Interviewer: The target is a nucleotidyltransferase domain-containing protein from Blastocatellia bacterium: MTSIPARRPNEPLRSAMPSFSSVTIEYFPNRRVWDALRAFVQQVRARHPEVERAIVFGSLVRNEAVPGSDVDLLLVLRESSLPFLDRLPVYTPSDFPVPVDVFPYTREEFARLLEERNPFLQRALSEGKEISGSEGE

The starting minibinder is: MIPLRIFFIVIRWLRRAGLFEEFVRAVKNGDSDERIRRILRRAGLDVLDADELDRLREYVYEYYIAAD

Structure prediction before any mutation:
């Protein structure tokens, strides 16, 4: 294969190493959802510099996601002048490929929930995976 | 001034946590703010201020209690 054609429908592109794409897509679009989630986190951090951390939890992280599953995303905001429910429309995407629940706590609220050993937060953090939101880390 | 669609989100969270029926019962019984906040805390919602809590109770009463 001398002149490497554009990634032809076949192919193959991938032949230096075994392709994983042929094995993993049959029941839930995990890769598409993860890509969309990383893009959203990058975008929301750029538009809202108060966002310090983004933590994914729930079935997506546990590899238990099925058609109809939601994404669970916890955000830690340095601060907010908004009551909690008013934050939801600000930080929840409107066109995500699956339903998403965003939990936008302030740093102070997050610290209080941690100190109190809040059972919801403890569960979220025990399985949570933090997203940096940028390729450079 | 919380849009009604936001309360759908909160109700969905309570259902996913298995707390919705307990919450509705507490609202119906007129349980104290302290007892209602104890239920909400298990869903990570003990961050609502007093006005938000009042509005959530009113929403639940109108849509899930009085409608029956």
């Amino acid at each position: 294969m001398t002149s490497i054609p554009a990634r032809r429908p076949n192919e193959p592109l991938r032949s230096a190493m075994p392709s994983f794409s042929s094995v993993t897509i049959e029941y839930f679009p995990n890769r598409r959802v993860w890509d969309a989630l990383r893009a959203f986190v990058q975008q929301v951090r750029a538009r809202h510099p108060e966002v310090e951390r983004a933590i994914v939890f729930g079935s997506l992280v546990r590899n238990e996601a099925v058609p109809g599953s939601d994404v669970d995303l916890l955000l830690v905001l340095r601060e907010s002048s908004l009551p909690f429910l008013d934050r939801l429309p600000v930080y929840t995407p409107s066109d995500f490929p699956v339903p998403v629940d965003v939990f936008p706590y302030t740093r102070e609220e997050f610290a209080r929930l941690l100190e109190e050993r809040n059972p919801f937060l403890q569960r979220a953090l025990s399985e949570g995976k933090e997203i940096s939101g940028s390729e450079g880390e | 001034m919380i849009p009604l669609r936001i309360f759908f989100i909160v109700i969905r969270w309570l259902r996913r946590a298995g707390l919705f029926e307990e919450f509705v019962r507490a609202v119906k019984n007129g349980d104290s703010d302290e007892r209602i906040r104890r239920i909400l805390r298990r869903a990570g919602l003990d961050v609502l201020d007093a006005d938000e809590l009042d509005r959530l109770r009113e929403y639940v009463y109108e849509y899930y209690i009085a409608a029956d």

All structures and changes in binding here are computed predictions, not measurements.

The first round changes the binder's D to W at position 46. What happens?

Designer: D46 makes a backbone hydrogen bond with target R112, and replacing it is predicted to weaken binding. W46 lies against target Y105, E109 and L113, which apparently does not make up for the lost bond.

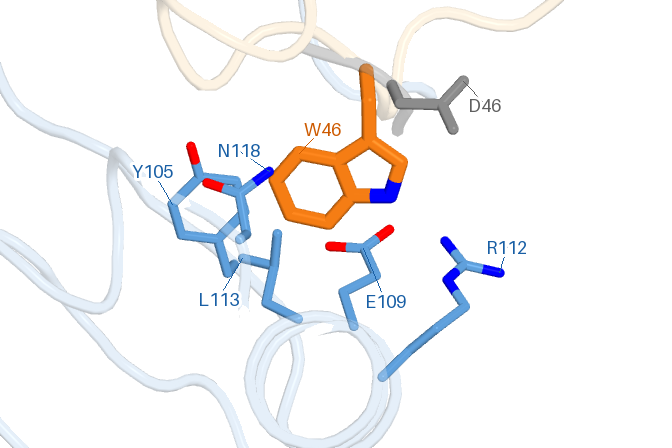
D to W at position 46, with the old side chain gray, the new one orange, and target residues including Y105, E109, R112 and L113 blue. Dashes in these pictures mark polar contacts in a single prediction; the text follows the consensus of the predictions, so the two can differ.

Interviewer: Back on the starting design, what about I to L at position 6?

Designer: I6, in the first helix, touches target L85, L88 and P89. The mutation is predicted to be tolerated, without a gain, so it is not kept. Leucine reaches the same residues, suggesting that either side chain suits this hydrophobic patch.

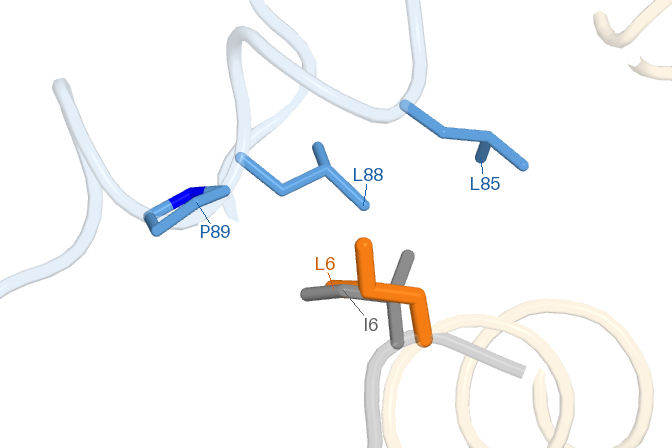
I to L at position 6, beside target L85, L88 and P89.

Interviewer: And E to A at position 52?

Designer: From the fourth helix, E52 rests against target P83 and L85 and hydrogen bonds to the backbone of F84 and L85. Alanine is predicted to be severely damaging. It retains only the L85 contact, and the missing hydrogen bonds probably account for much of the loss.

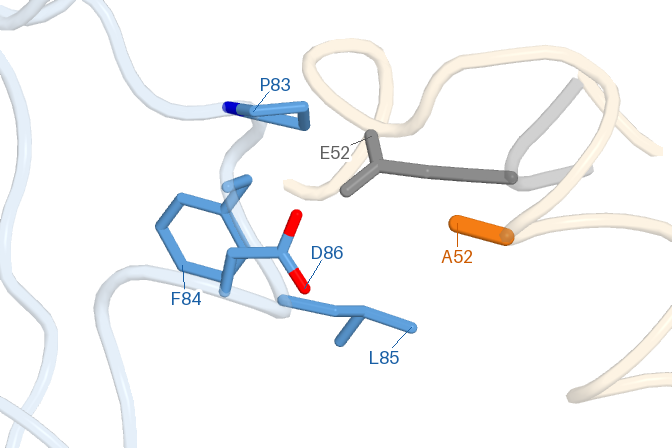
E to A at position 52, with target P83, F84, L85 and D86.

Interviewer: What of G to F at position 44 with D to F at position 49?

Designer: Both are loop residues: G44 has a backbone hydrogen bond with target Y105, and D49 grazes target P83. The pair is predicted to destabilize the complex greatly. Yet F44 keeps the bond and adds target F103, L113, N118 and F120, while F49 settles against P83. The contacts do not explain the loss, though the loop may be strained.

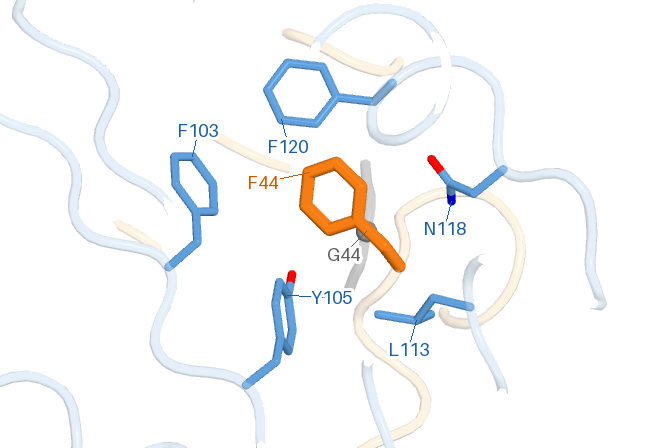
G to F at position 44, among target F103, Y105, L113, N118 and F120.

Interviewer: Next come I to F at position 6 and E to I at position 52.

Designer: I6 meets target L85, L88 and P89, while E52 bonds to the target backbone. Together these mutations are predicted to weaken binding sharply. No reliable pose emerges, so the new contacts are unknown, but isoleucine cannot supply glutamate's side-chain hydrogen bonds.

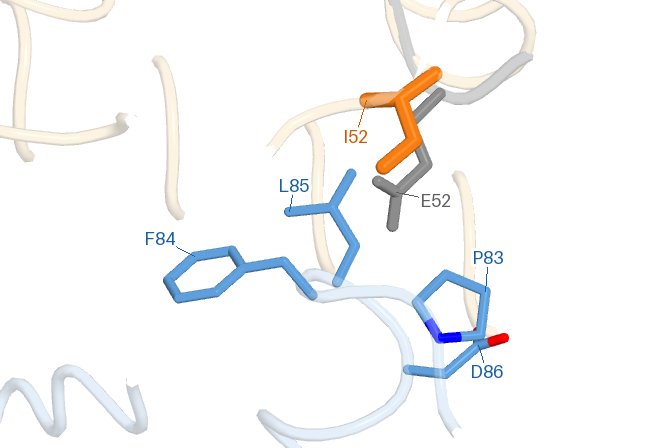
E to I at position 52, overlaid on the earlier design's pose near target P83 to D86.

Interviewer: How about R to L at position 16 with L to M at position 48?

Designer: R16, in the first helix, forms salt bridges with target D70, D72 and D101; the loop's L48 touches target F84 and L85. This round is predicted to be very damaging. L16 hardly reaches the aspartates, and M48 keeps only L85. Losing the charge pairing is a likely cause, although neither mutation is isolated.

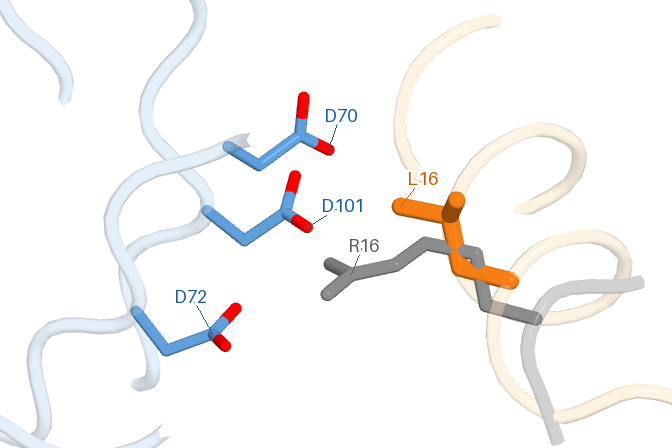
R to L at position 16, facing target D70, D72 and D101.

Interviewer: And R to N at position 12 with E to L at position 52?

Designer: R12, also in the first helix, pairs with target D70 and D101, and E52 holds the backbone of target F84 and L85. A large destabilization of the complex is predicted. The binder cannot be placed with confidence, perhaps because separate polar anchors disappear together.

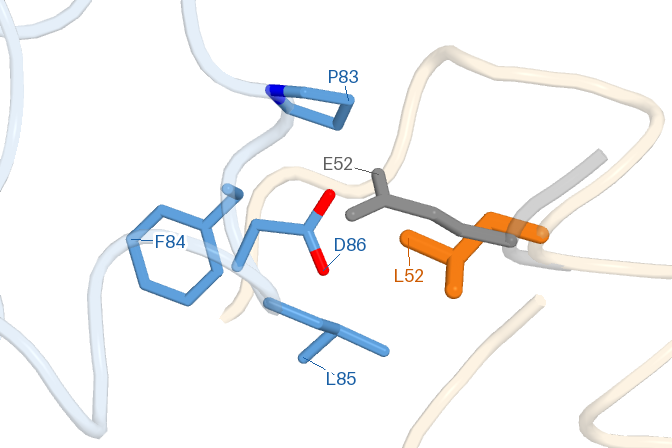
E to L at position 52, superimposed on the earlier design's pose beside target P83 to D86.

Interviewer: What does W to I at position 13 do?

Designer: W13 extends from the first helix to target F84, L88 and F103. Isoleucine is predicted to strengthen binding, making this the best design so far. I13 touches target D101 and F103. Binder I9 takes over target L88 from I6, while binder R16 gains packing against target D101 and binder R41 against target P119. The smaller side chain may let the helix sit more comfortably.

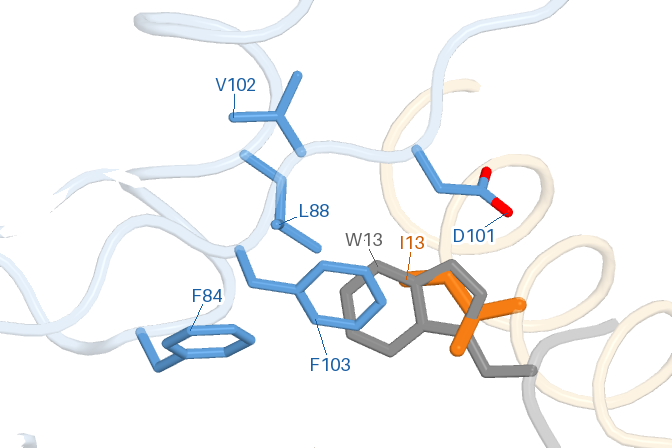
W to I at position 13, with target F84, L88, D101 and F103.

Interviewer: With I13 carried forward, what about D to K at position 46?

Designer: D46 has its backbone bond with target R112 and lies near the similarly charged target E116. Lysine is predicted to be highly damaging. It touches target F84 and forms a salt bridge with E109, but binder V47 loses target F84 and Y105. The new pairing may pull the loop out of place.

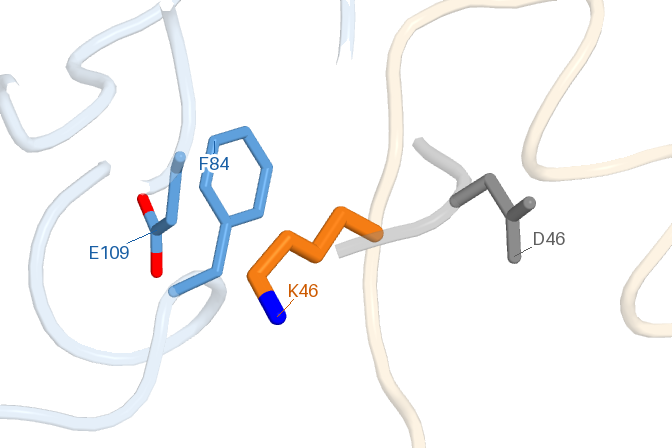
D to K at position 46, near target F84 and E109.

Interviewer: Suppose R to N at position 12 comes with E to R at position 52?

Designer: Here R12 pairs with target D101, and E52 bonds to the backbone of target F84 and L85. The combination is predicted to weaken binding greatly. N12 only brushes D101, R52 forms a salt bridge with target D86, and the binder shifts. That bridge seems a poor substitute for the interactions given up.

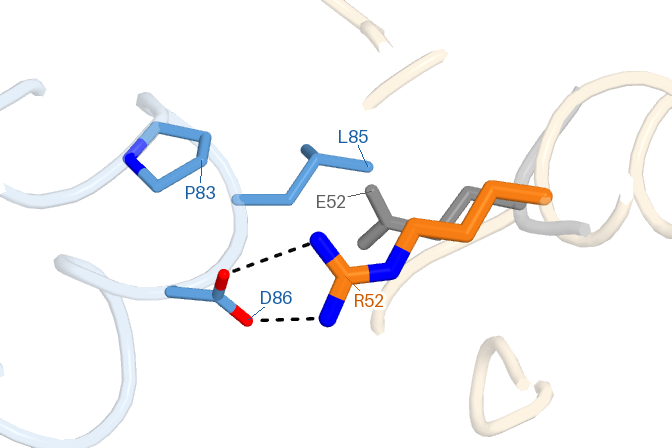
E to R at position 52, with the old binder overlaid on the new pose near target P83, L85 and D86.

Interviewer: And G to A at position 44?

Designer: G44 bonds through the backbone to target Y105. Alanine is predicted to destabilize the complex. It keeps that bond and reaches target L113 and F120, but binder D46 loses its bond to target R112, and binder R41 leaves target P119. Even a methyl group seems to disturb this loop.

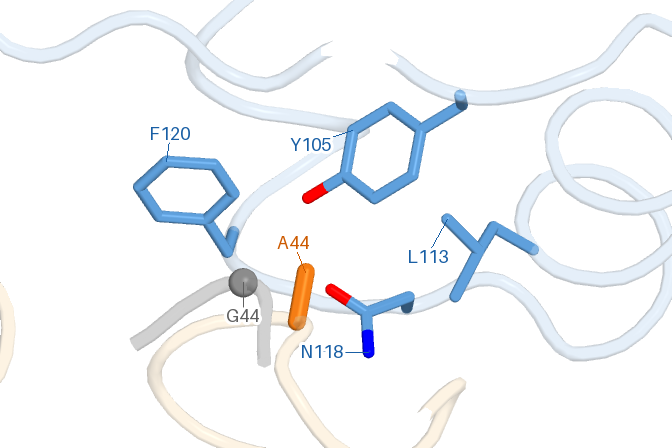
G to A at position 44, beside target Y105, L113, N118 and F120.

Interviewer: What follows from R to H at position 5 and R to F at position 16?

Designer: R5, in the first helix, touches target P89 and bonds to the backbone of T92; R16 engages the target's aspartate cluster. The pair is predicted to be damaging. H5 keeps only P89, and F16 lies against target D70 and P99. Packing probably cannot replace the lost polar interactions.

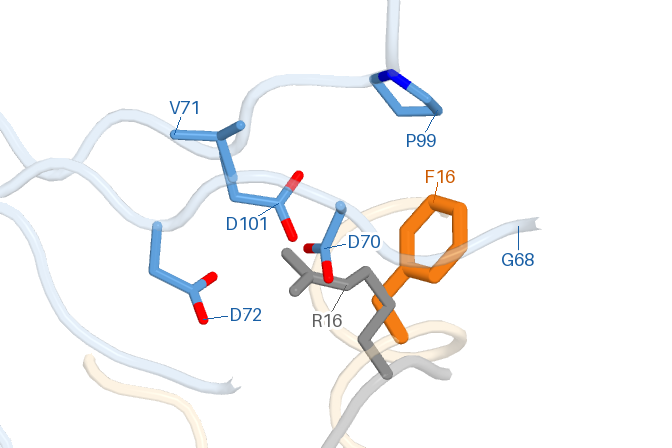
R to F at position 16, with target D70, D72, P99 and D101.

Interviewer: How about I to F at position 13 with R to V at position 16?

Designer: I13 touches target D101 and F103, beside R16's salt bridges. These mutations are predicted to destabilize the complex severely. F13 adds target L88, but V16 scarcely reaches D70 and D101. The missing charge is again a plausible cause, though renewed bulk at position 13 may contribute.

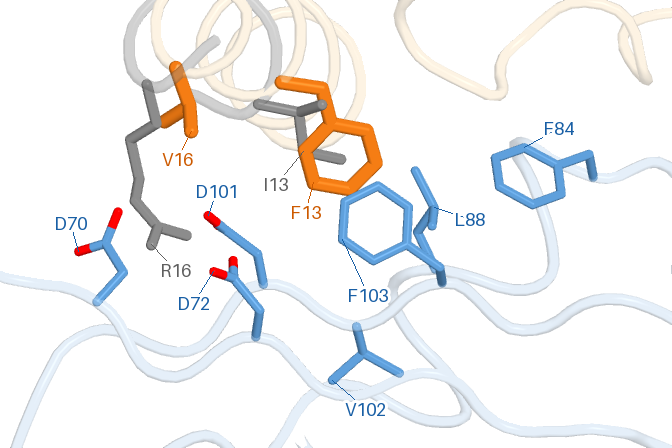
I to F at position 13 and R to V at position 16, near target D70, D72, L88, D101 and F103.

Interviewer: Next are E to R at position 21 and L to D at position 48.

Designer: E21, in the second helix, has no lasting target contact, while L48 rests on target F84 and L85. The pair is predicted to be advantageous, and both join the best design so far. D48 forms a salt bridge with target R112, and R21 still has no steady partner. Binder I6 moves from target L85 to L88, and binder V10 picks up L85. The bridge or the repacking may help, but neither mutation can be credited alone.

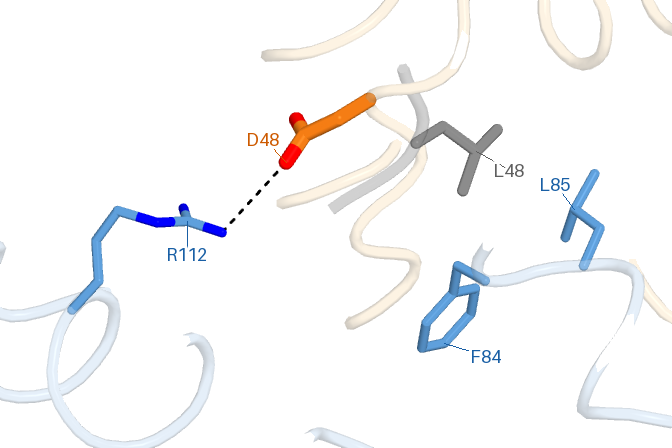
L to D at position 48, with target F84, L85 and R112.

Interviewer: On that design, what does R to S at position 41 do?

Designer: R41, in the third helix, has a backbone bond with target N118 and sits near the positive target R112. Serine is predicted to leave binding about unchanged and is not kept. It adds a hydrogen bond to N118 and removes the like-charge pairing, but binder D48 loses its bridge to R112. These effects may cancel.

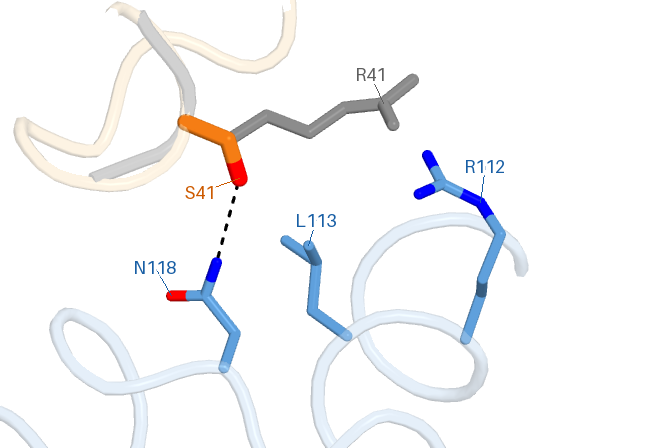
R to S at position 41, near target R112, L113 and N118.

Interviewer: And R to K at position 16 with E to Q at position 52?

Designer: R16 pairs with the target aspartates, and E52 now bonds to the target backbone from F84 to D86, close to D86's negative charge. The mutations are predicted to be tolerated, with no gain to carry forward. K16 preserves the salt bridges, while Q52 bonds to target D86 and the L85 backbone. This suggests that position 16 needs positive charge, whereas position 52 needs a hydrogen bond acceptor.

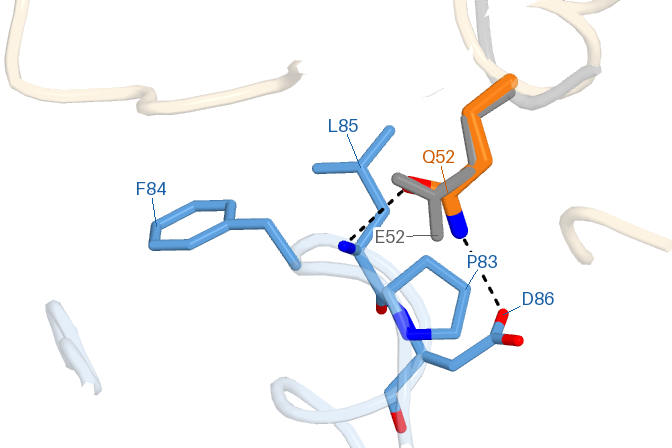
E to Q at position 52, beside target P83, F84, L85 and D86.

Interviewer: What about V to I at position 10 with R to Y at position 41?

Designer: V10, in the first helix, touches target L85, and R41 bonds to target N118. Binding is predicted to weaken greatly. Those contacts survive, and Y41 adds target L113 and E116, but binder D46 and D48 lose their bridges to target R112, and D46 leaves target Y105. Disruption of the loop's contacts probably outweighs the additions.

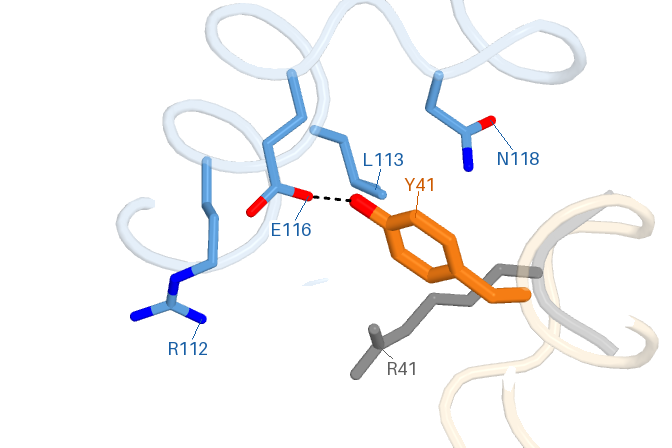
R to Y at position 41, among target R112, L113, E116 and N118.

Interviewer: And D to E at position 48 with E to K at position 52?

Designer: D48 pairs with target R112, while E52 holds the backbone around target L85. This round is predicted to be damaging. E48 keeps its bridge and K52 pairs with target D86, but the backbone bonds vanish, and binder V10 and D46 lose target L85 and Y105, respectively. Lysine's inability to accept hydrogen bonds may be responsible.

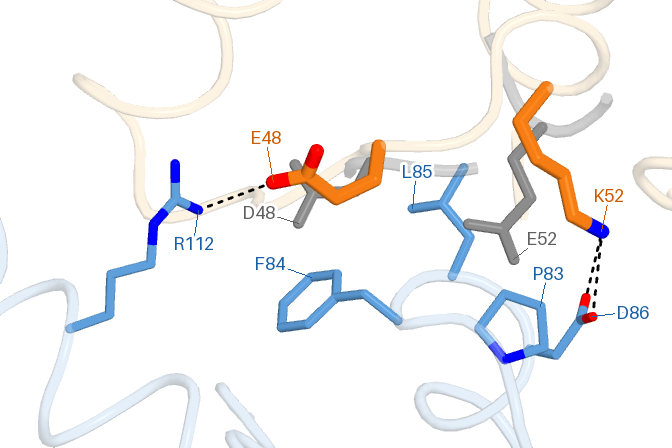
D to E at position 48 and E to K at position 52, with target P83 to D86 and R112.

Interviewer: What happens with A to G at position 43?

Designer: A43, in the third helix, only skims target F103 and F120. Glycine is predicted to be tolerated but brings no gain, so alanine stays. Its contact is equally faint, suggesting that the methyl group contributes little.

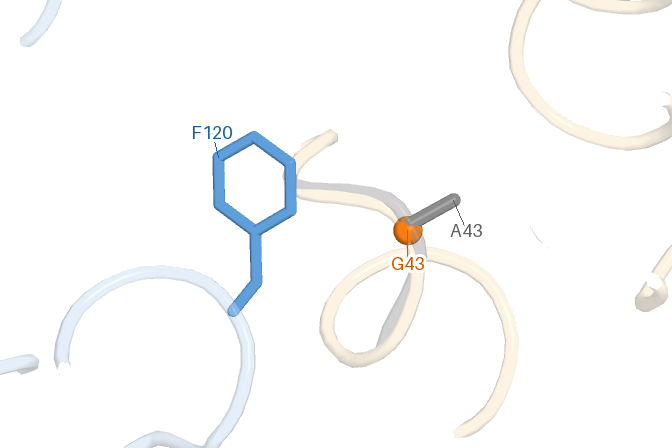
A to G at position 43, near target F120.

Interviewer: Which design is best overall?

Designer: It combines W to I at position 13, E to R at position 21 and L to D at position 48. Together they are predicted to strengthen binding greatly over the start, with a confidently modelled interface.

Its sequence is: MIPLRIFFIVIRILRRAGLFREFVRAVKNGDSDERIRRILRRAGLDVDDADELDRLREYVYEYYIAAD

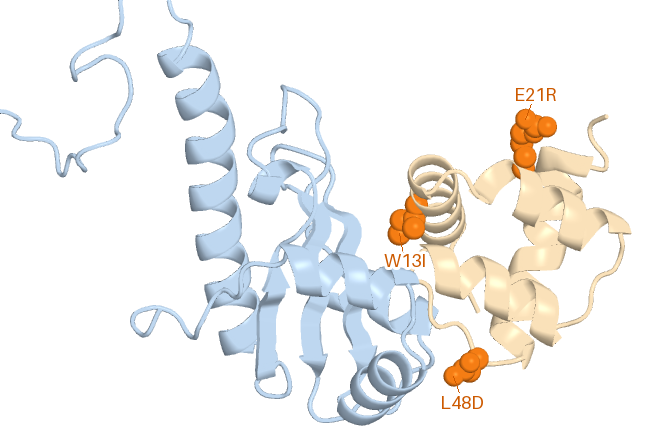
The final complex, with the target pale blue, the binder pale orange and side chains that differ from the start as orange spheres.

Interviewer: So what does this target want from a binder?

Designer: The predictions favor positive charge facing target D70, D72 and D101: arginine or lysine at binder position 16, probably supported by R12. At position 52 they favor glutamate or glutamine, which can bond to the backbone around target L85. Aliphatic side chains at binder positions 6, 10 and 13 suit the target's L85, L88, P89 and F103, with isoleucine preferred to tryptophan at 13.

In the binder's loop, they favor glycine at 44, aspartate at 46 and probably aspartate at 48, near target R112. They disfavor enlarging G44, putting positive charge at 46 or 52, and trading the polar anchors for hydrophobic side chains, even where that adds contacts.